Student: Which surface of the target does this antibody Fv cover?

Tutor: It covers parts of two helices, the neighboring strands and the connecting loops on an anti-anti-sigma factor from Burkholderiales. All structures and binding effects here are computed, not measured in a laboratory.

Student: The target sequence is: MLILPQALTQTQATQSLAGLAAEMANEGEQVVVDVAPLAQFDSVALAVLLALHRQAQALGKSLQLQGTPPRLADLARLYGVSDLLGLAPAVAPAGPR

The starting Fv is: VH: QVQLVQSGAEVKKPGASVKVSCKASGYTFTIALIHWVRQAPGQGLEWMGRIFPEYDVTKYAPRLQDRVTMTRDTSTSTVYMELSSLRSEDTAVYYCARPYEIRGYYWGQGTTVTVSS VL: DVVMTQSPLSLPVTLGQPASISCKSSQSLLYSNGNNGLNWFQQRPGQSPRRLIYWASNRLSGVPDRFSGSGSGTDFTLKISRVEAEDVGVYYCMQSLTAEYTFGQGTRLEIK

Backbone model:
């Protein structure tokens, strides 16, 4: 299992991506990524997750997210990348905000 | 197009070593894993291990771990599988395989290794 | 070291009849997200193996819907609802939960 850091903004993105990408090779064909620790993030977190997704595909692996914060899922929907990241809509969104 | 071309058939004696090559083309060599799988005559598939050419990082089947070595040469886009201390049960067809996006594999043509006294 | 055990090892079937192949692992193949790292491969005579099923029950594109996979944890089944002549070959389960993949012994399906 890959575990996301608490912060993923432009400052941490390159180093976090490199570390997580290197760890992926030691996983099975499904790479579960625990997103629950992620607290501080912007759209750069989506860029990191998309890069990890592309790396997984090249390795013949499937990236699967768990514990995704609702704000990150909403951001993925706003940027049109929910399907690419395998994110499902929240089960019962409270309605438009 | 993606191709994996393996070295030719080999005949070896017990106790010797064999080194099989797998030359990759049609993609960026370093970004994908190369797996090795063997199949003894009339037997099932056995996963031997894989190499990640980008970082030169390997994983081996525990049963073969003490006898198998996988290496790569990025300048020729080639991976190698070397099996030492050969026994008659190592007689098999040896395949390299590359996974791709739809959970499929590109397979090399296979290399027959025969171990006989 | 995850050991995969298939049964039967030989499966003669009449055309049009169902077939069922069992696969058992020495440890759970369940991921924390509920998927199982269990795959089914088919090897037709003289051909390279191909994947039919991933995550225990998901068919790859181009695989006929007469093939279905089921099971979770340690016990898994591949079913063919109506066997056709083109289904002749050897079927393998494979675990990919860990980076050290392992295959079952194979089940040879033949038309009797």
């Amino acid at each position: 299992m890959l575990i996301l850091p608490q912060a993923l903004t432009q400052t941490q993105a390159t180093q976090s991506l490199a570390g997580l990408a290197a760890e992926m090779a030691n996983e099975g064909e499904q790479v579960v990524v625990d997103v629950a620790p992620l607290a501080q993030f912007d759209s750069v977190a989506l860029a990191v997750l998309l890069a990890l997704h592309r790396q997984a595909q090249a390795l013949g692996k499937s990236l699967q997210l768990q514990g995704t914060p609702p704000r990150l899922a909403d951001l993925a929907r706003l940027y049109g990348v929910s399907d690419l990241l395998g994110l499902a809509p929240a089960v019962a969104p409270a309605g438009p905000r | 197009q993606v191709q994996l071309v393996q070295s030719g058939a080999e005949v070896k004696k017990p106790g010797a070593s064999v080194k099989v090559s797998c030359k990759a083309s049609g993609y960026t060599f370093t970004i994908a894993l190369i797996h090795w799988v063997r199949q003894a005559p009339g037997q099932g598939l056995e996963w031997m291990g894989r190499i990640f050419p980008e970082y030169d990082v390997t994983k081996y089947a525990p049963r073969l771990q003490d006898r198998v070595t996988m290496t790569r040469d990025t300048s020729t886009s080639t991976v190698y599988m070397e099996l030492s201390s050969l026994r008659s049960e190592d007689t098999a067809v040896y395949y390299c395989a590359r996974p791709y996006e739809i959970r499929g594999y590109y397979w090399g043509q296979g290399t027959t290794v025969t171990v006989s006294s | 070291d995850v050991v995969m055990t298939q049964s039967p090892l030989s499966l003669p079937v009449t055309l049009g009849q169902p077939a069922s192949i069992s696969c058992k692992s020495s440890q759970s193949l369940l991921y924390s997200n509920g998927n199982n790292g269990l795959n089914w491969f088919q090897q037709r005579p003289g051909q390279s193996p191909r994947r039919l099923i991933y995550w225990a029950s998901n068919r790859l594109s181009g695989v006929p819907d007469r093939f279905s996979g089921s099971g979770s944890g340690t016990d898994f089944t591949l079913k063919i609802s109506r066997v056709e002549a083109e289904d002749v070959g050897v079927y393998y389960c494979m675990q990919s939960l860990t980076a050290e993949y392992t295959f079952g012994q194979g089940t040879r399906l033949e038309i009797k």

How are residues named?

Tutor: Numbering is sequential along each chain, with no antibody scheme. Binder residues are marked heavy or light, and the rest belong to the target. Each design is built on and compared with the best so far, called the reference.

Student: What do heavy I31K and light Y31R do?

Tutor: Predicted binding is improved, and this becomes the reference. Heavy I31 rests on target A58, whereas lysine only brushes Q55, A58 and L59. Light R31 still lies against Q30 but loses the tyrosine's hydrogen bond to its backbone. Elsewhere, heavy Y55 gains contact with A21 and heavy I102 with K61, while heavy R103 loses its bond to S62 and light Y101 loosens from E29. These mixed changes don't show which mutation helps.

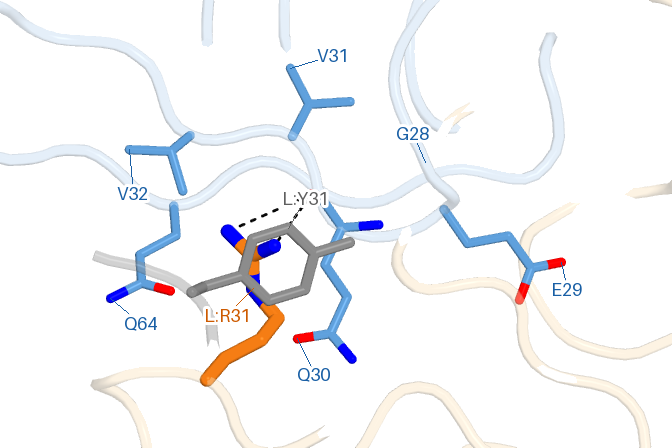
Light Y31R is shown near target Q30 and V32, with the old side chain gray, the new one orange and target residues blue. These views use one predicted model apiece and draw its polar contacts as dashes; the description keeps to bonds found in a majority of the models.

Student: What about heavy V57L with light N36D and G37R?

Tutor: They are expected to hurt, so the reference stays. Heavy L57 settles against target A22 and light R37 hydrogen-bonds to Q30, but light D36 has no lasting contact and heavy Y55 leaves A21. Added contacts don't guarantee a better prediction, and the source of the cost is unclear.

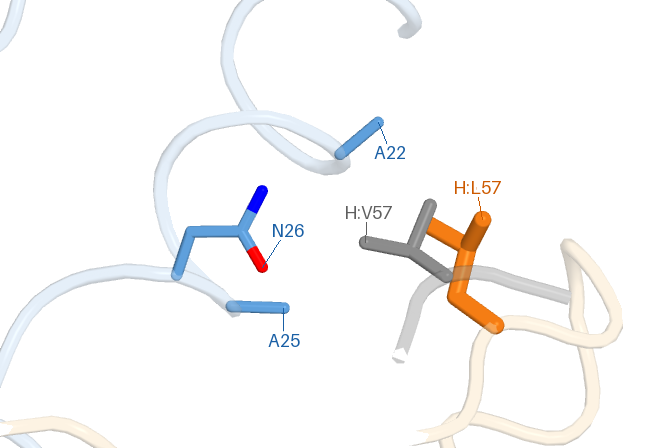
Heavy V57L is shown with target A22, A25 and N26.

Student: And light R31D with light Y101L?

Tutor: Predicted binding is essentially unchanged, and neither is kept. Light D31 hydrogen-bonds to target Q30 where arginine leans on it, and the light G37 backbone bonds to Q30 too. Light L101 gives up faint contacts with G28, E29 and K61, and heavy I102 leaves K61. Glutamine both donates and accepts hydrogen bonds, which may let Q30 suit neighbors of either charge.

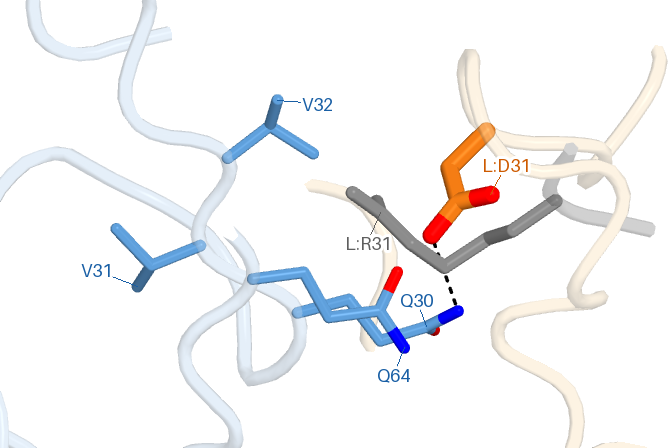
Light R31D is shown with target Q30, V32 and Q64.

Student: How do heavy K31I, light S96Q and light Y101T fare?

Tutor: Predicted binding is sharply reduced, and the model cannot place the Fv reliably. In the reference, light S96 in CDR-L3 holds target E29 through a backbone-to-backbone hydrogen bond and a side-chain one. Glutamine may be too long for that fit, although the other mutations could contribute.

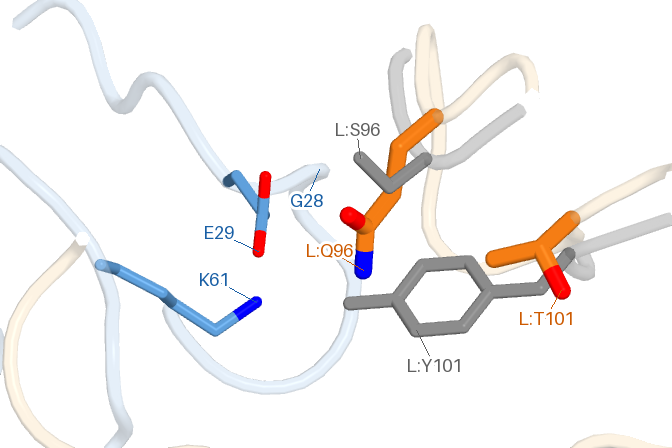
Light S96Q and Y101T are shown with target G28, E29 and K61.

Student: What happens with heavy R50M, heavy Y55K and light N33Q?

Tutor: This design is far inferior by the score, with no dependable structure to inspect. In the reference, heavy R50 bonds to the target A25 backbone, heavy Y55 covers A18, A21 and A22, and light N33 bonds to Q64. Methionine's side chain cannot donate that backbone bond, and lysine is probably a poor cover for alanines, but these effects aren't separated.

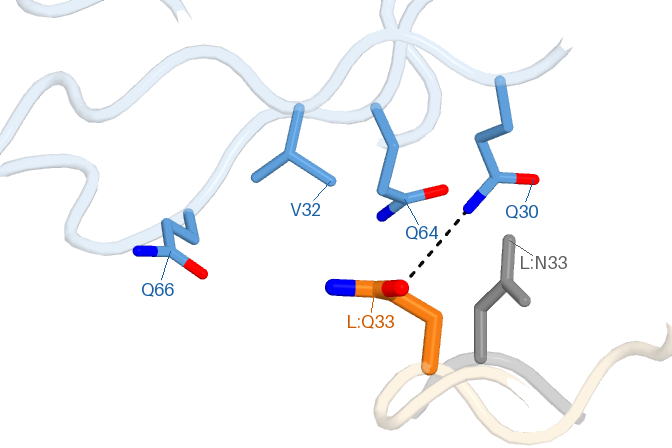
Light N33Q is shown with target Q30, Q64 and Q66.

Student: What does light S96N do alone?

Tutor: It is expected to reduce affinity greatly, and no trustworthy complex emerges. Here the loss belongs to one position. Asparagine is polar and only modestly larger than serine, so the grip on target E29 seems to depend on serine's size and geometry.

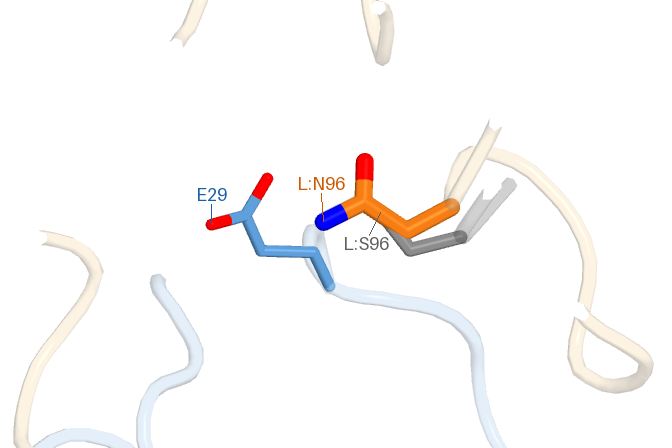
Light S96N is shown with target E29.

Student: And light L97Y with light Y101N?

Tutor: Predicted binding is reduced. Light Y97 only grazes target G28, as leucine does, so its ring adds no evident contact. Light N101 loses the tyrosine's faint touch on G28, E29 and K61, while heavy E101 gains contact with Q57. Light Y101L loses the same touch in a design with no net penalty, so the contacts leave this unexplained.

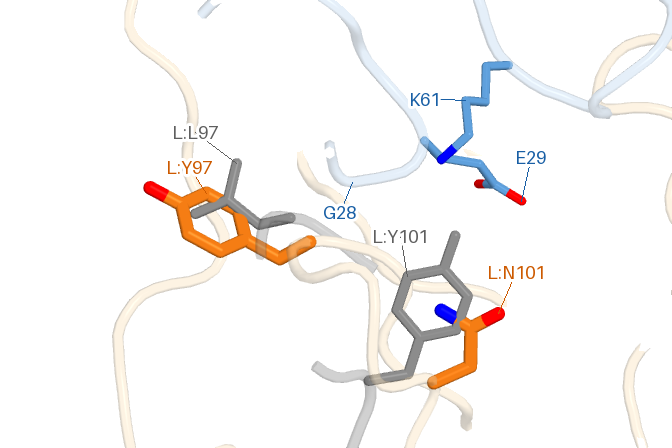
Light Y101N and L97Y are shown with target G28, E29 and K61.

Student: What about heavy A32V, Y55W and K59L?

Tutor: They are expected to hurt badly, leaving the binding mode unresolved. In the reference, heavy A32 sits beside target A58 and L59, heavy Y55 lies on the alanine patch, and heavy K59 skims N26. Valine and tryptophan add bulk near the helices, so crowding is plausible but unproven.

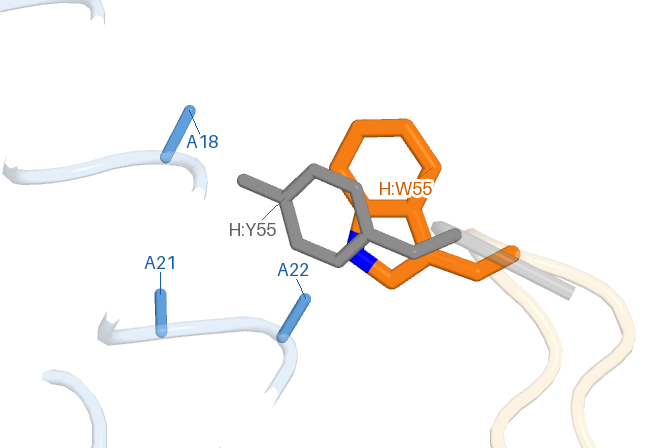
Heavy Y55W is shown with target A18, A21 and A22.

Student: How does heavy P99F fare?

Tutor: Predicted binding is greatly reduced, with no reliable placement, and the reference stands. Heavy P99 in CDR-H3 sits against target G60. Glycine allows a close approach that may leave no room for a phenyl ring, and removing proline may also reshape the binder's loop.

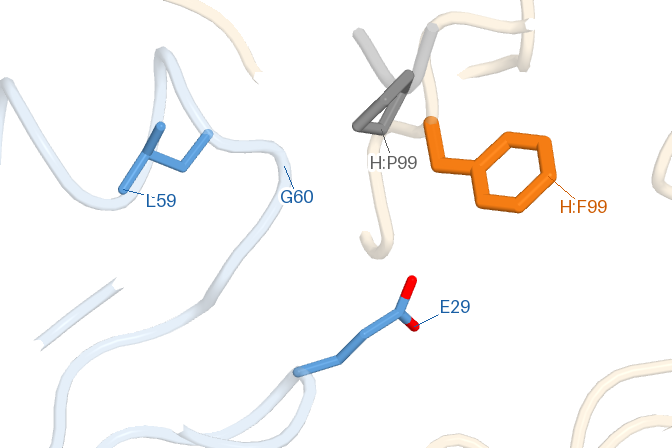
Heavy P99F is shown with target E29, L59 and G60.

Student: What do heavy A32G, Y100N and E101R do?

Tutor: They are expected to enhance affinity, and all enter the reference. Heavy G32 grazes target A58 and L59 as alanine does, and neither heavy N100 nor heavy R101 touches the target steadily. However, heavy R103 gains a hydrogen bond to the K61 backbone and light W55 gains one to E29, while heavy I102 leaves K61. The benefit may be indirect, through the positioning of neighbors.

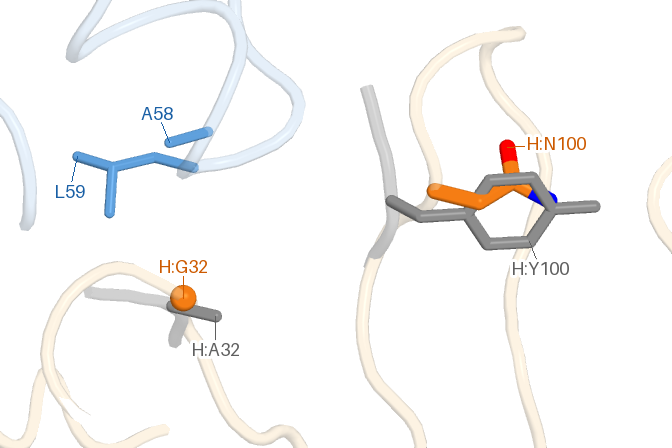
Heavy A32G and Y100N are shown with target A58 and L59.

Student: And heavy L33T with light N33I?

Tutor: That pair is far inferior by the score, and the Fv shifts on the target. Heavy L33 makes a hydrophobic contact with target L59 that the shorter, more polar threonine lacks. Light I33 rests on Q66, giving up asparagine's hydrogen bond to Q64. The bonds just gained by heavy R103 and light W55 disappear, as does the contact of heavy Y55 with A22. Either mutation could drive the shift.

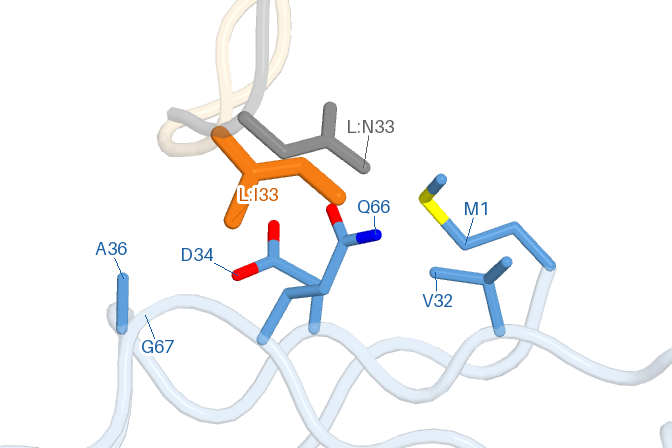
Light N33I is shown near target V32 and Q66, with the old binder laid onto the new pose.

Student: What about heavy Y105W?

Tutor: Predicted binding is improved, and the mutation is carried forward. Both rings only skim target E29, but light W55 now presses against E29 and heavy R101 against A58. The larger ring may support the residues around it, since it adds little contact of its own.

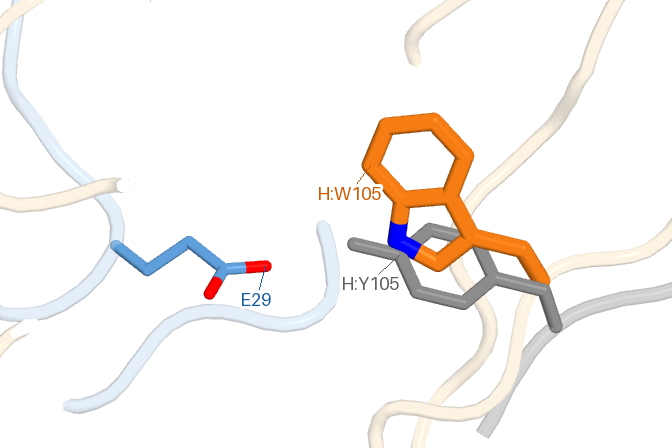
Heavy Y105W is shown with target E29.

Student: How do heavy G32Y, Y55L and P99W fare?

Tutor: They are expected to reduce affinity severely, and the complex is too uncertain to read. Large rings replace heavy G32 and P99, compact residues near target L59, while heavy position 55 loses its ring over the alanines. The result agrees with heavy P99F, though it doesn't isolate that position.

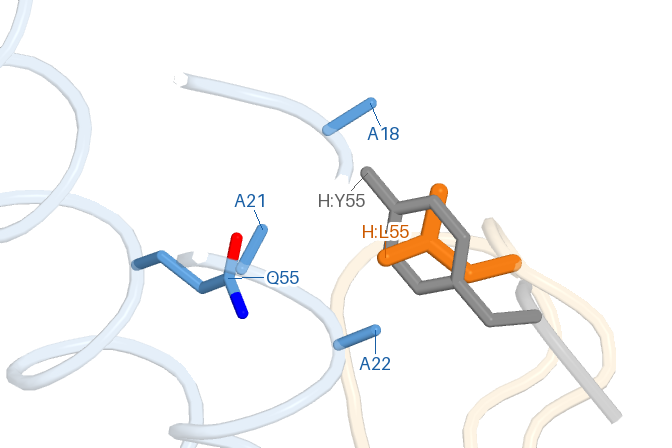
Heavy Y55L is shown with target A18, A21, A22 and Q55.

Student: What happens with heavy G32A, R101N and R103E?

Tutor: Predicted binding is strongly reduced. Heavy R103 lies on target G60 and bonds to the K61 backbone, whereas glutamate, whose side chain cannot donate to a carbonyl, makes no stable contact. Heavy N101 leaves A58 and takes over those contacts, heavy A32 stays peripheral, and the heavy K31 backbone gains a bond to Q55. Yet light W55 loses both its bond and its packing with E29, which may outweigh the gains.

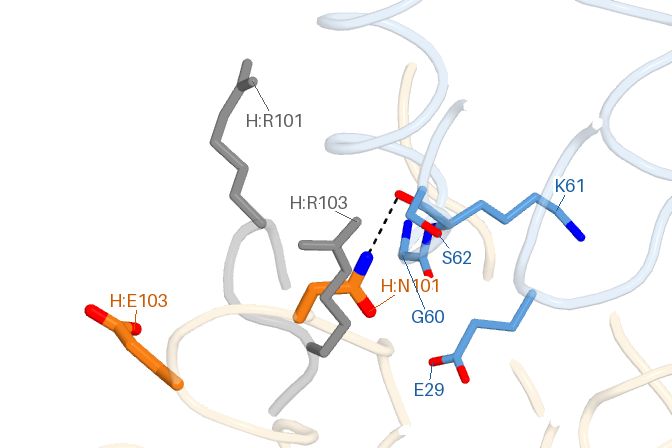
Heavy R101N and R103E are shown near target E29, G60 and K61, with the old binder laid onto the new pose.

Student: And heavy W105K with light W55T and T98S?

Tutor: These are expected to hurt greatly, and no credible arrangement is found. In the reference, light W55 bonds to target E29 and spreads across E29, Q30 and S62, a span threonine is unlikely to cover. Heavy position 105 also loses its ring, while light T98 has only a slight touch on G28 to lose. Removing the tryptophans is the likelier cause.

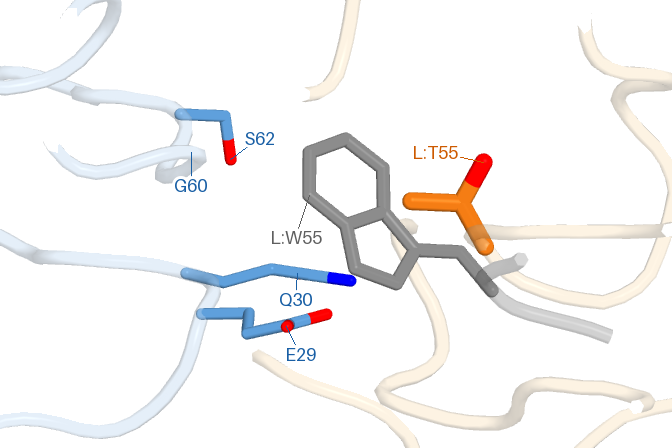
Light W55T is shown with target E29, Q30, G60 and S62.

Student: What do heavy R101D, light S32D and light N33K do?

Tutor: This design is superior by the score and becomes the reference. Heavy D101 trades arginine's contact with target A58 for packing and a backbone hydrogen bond with Q57. Light D32 only brushes Q64 and Q66, and light K33 stays against Q64 without asparagine's hydrogen bond. The Q57 contact is a plausible contributor, but the credit belongs to the set.

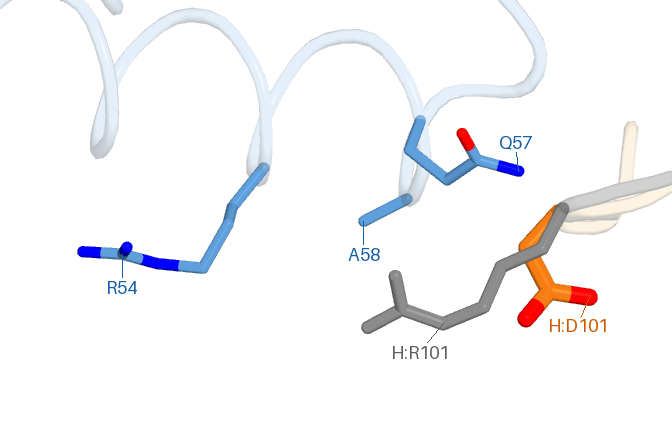
Heavy R101D is shown with target R54, Q57 and A58.

Student: What about heavy F52L with light K33N and Y101R?

Tutor: Predicted binding is much reduced, so none is kept. Heavy F52 bridges the helices through target A25, Q55 and L59, whereas leucine reaches only L59. Light R101 puts a positive charge near K61, heavy R103 loses its bond there, and heavy D101 loosens from Q57. New contacts, including bonds from light N33 to Q30 and Q64, don't compensate. Lost aromatic coverage and charge repulsion may both matter.

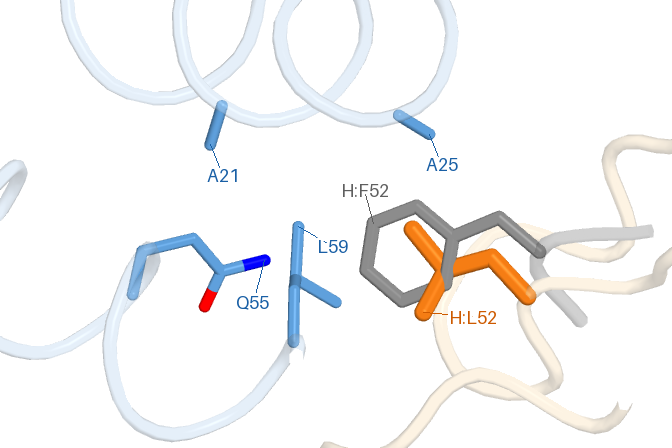
Heavy F52L is shown with target A21, A25, Q55 and L59.

Student: Which design is best overall?

Tutor: Relative to the start, it carries heavy I31K, A32G, Y100N, E101D and Y105W, plus light Y31R, S32D and N33K. Its predicted binding is far better, and its interface is modelled with confidence.

Its sequence is: VH: QVQLVQSGAEVKKPGASVKVSCKASGYTFTKGLIHWVRQAPGQGLEWMGRIFPEYDVTKYAPRLQDRVTMTRDTSTSTVYMELSSLRSEDTAVYYCARPNDIRGWYWGQGTTVTVSS VL: DVVMTQSPLSLPVTLGQPASISCKSSQSLLRDKGNNGLNWFQQRPGQSPRRLIYWASNRLSGVPDRFSGSGSGTDFTLKISRVEAEDVGVYYCMQSLTAEYTFGQGTRLEIK

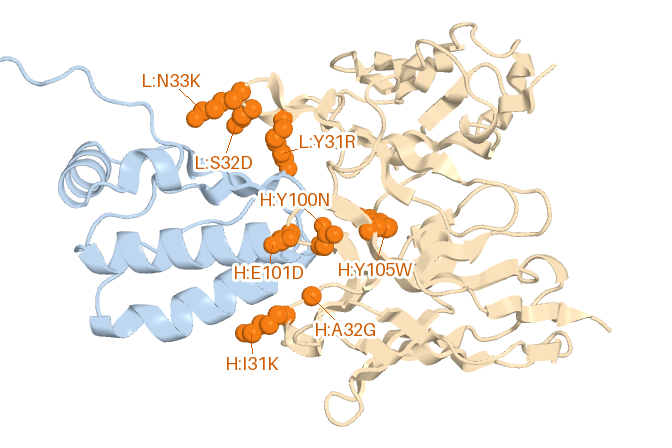
The whole final complex is shown with the target pale blue, the binder pale orange and side chains that differ from the start as orange spheres.

Student: So what does this target want from a binder?

Tutor: The predictions favor a close fit around target E29: a small hydroxyl at light S96, a salt bridge from light R51, a broad hydrogen-bonding ring at light W55, and heavy W105 nearby. On the helices, they favor hydrophobic cover, with heavy L33 and F52 over A25 and L59, and heavy Y55 over A21 and A22. Heavy R50 and R103 donate hydrogen bonds to the target backbone, heavy D101 meets Q57, and polar side chains at light positions 31 and 33 meet the strand glutamines.

The clearest things to avoid, each shown by a single mutation, are enlarging light S96 and putting a large ring at heavy P99. Combined mutations suggest more tentatively that heavy position 32 should stay small, the interface aromatics and backbone-binding arginines should remain, and light position 101 should carry no positive charge beside target K61.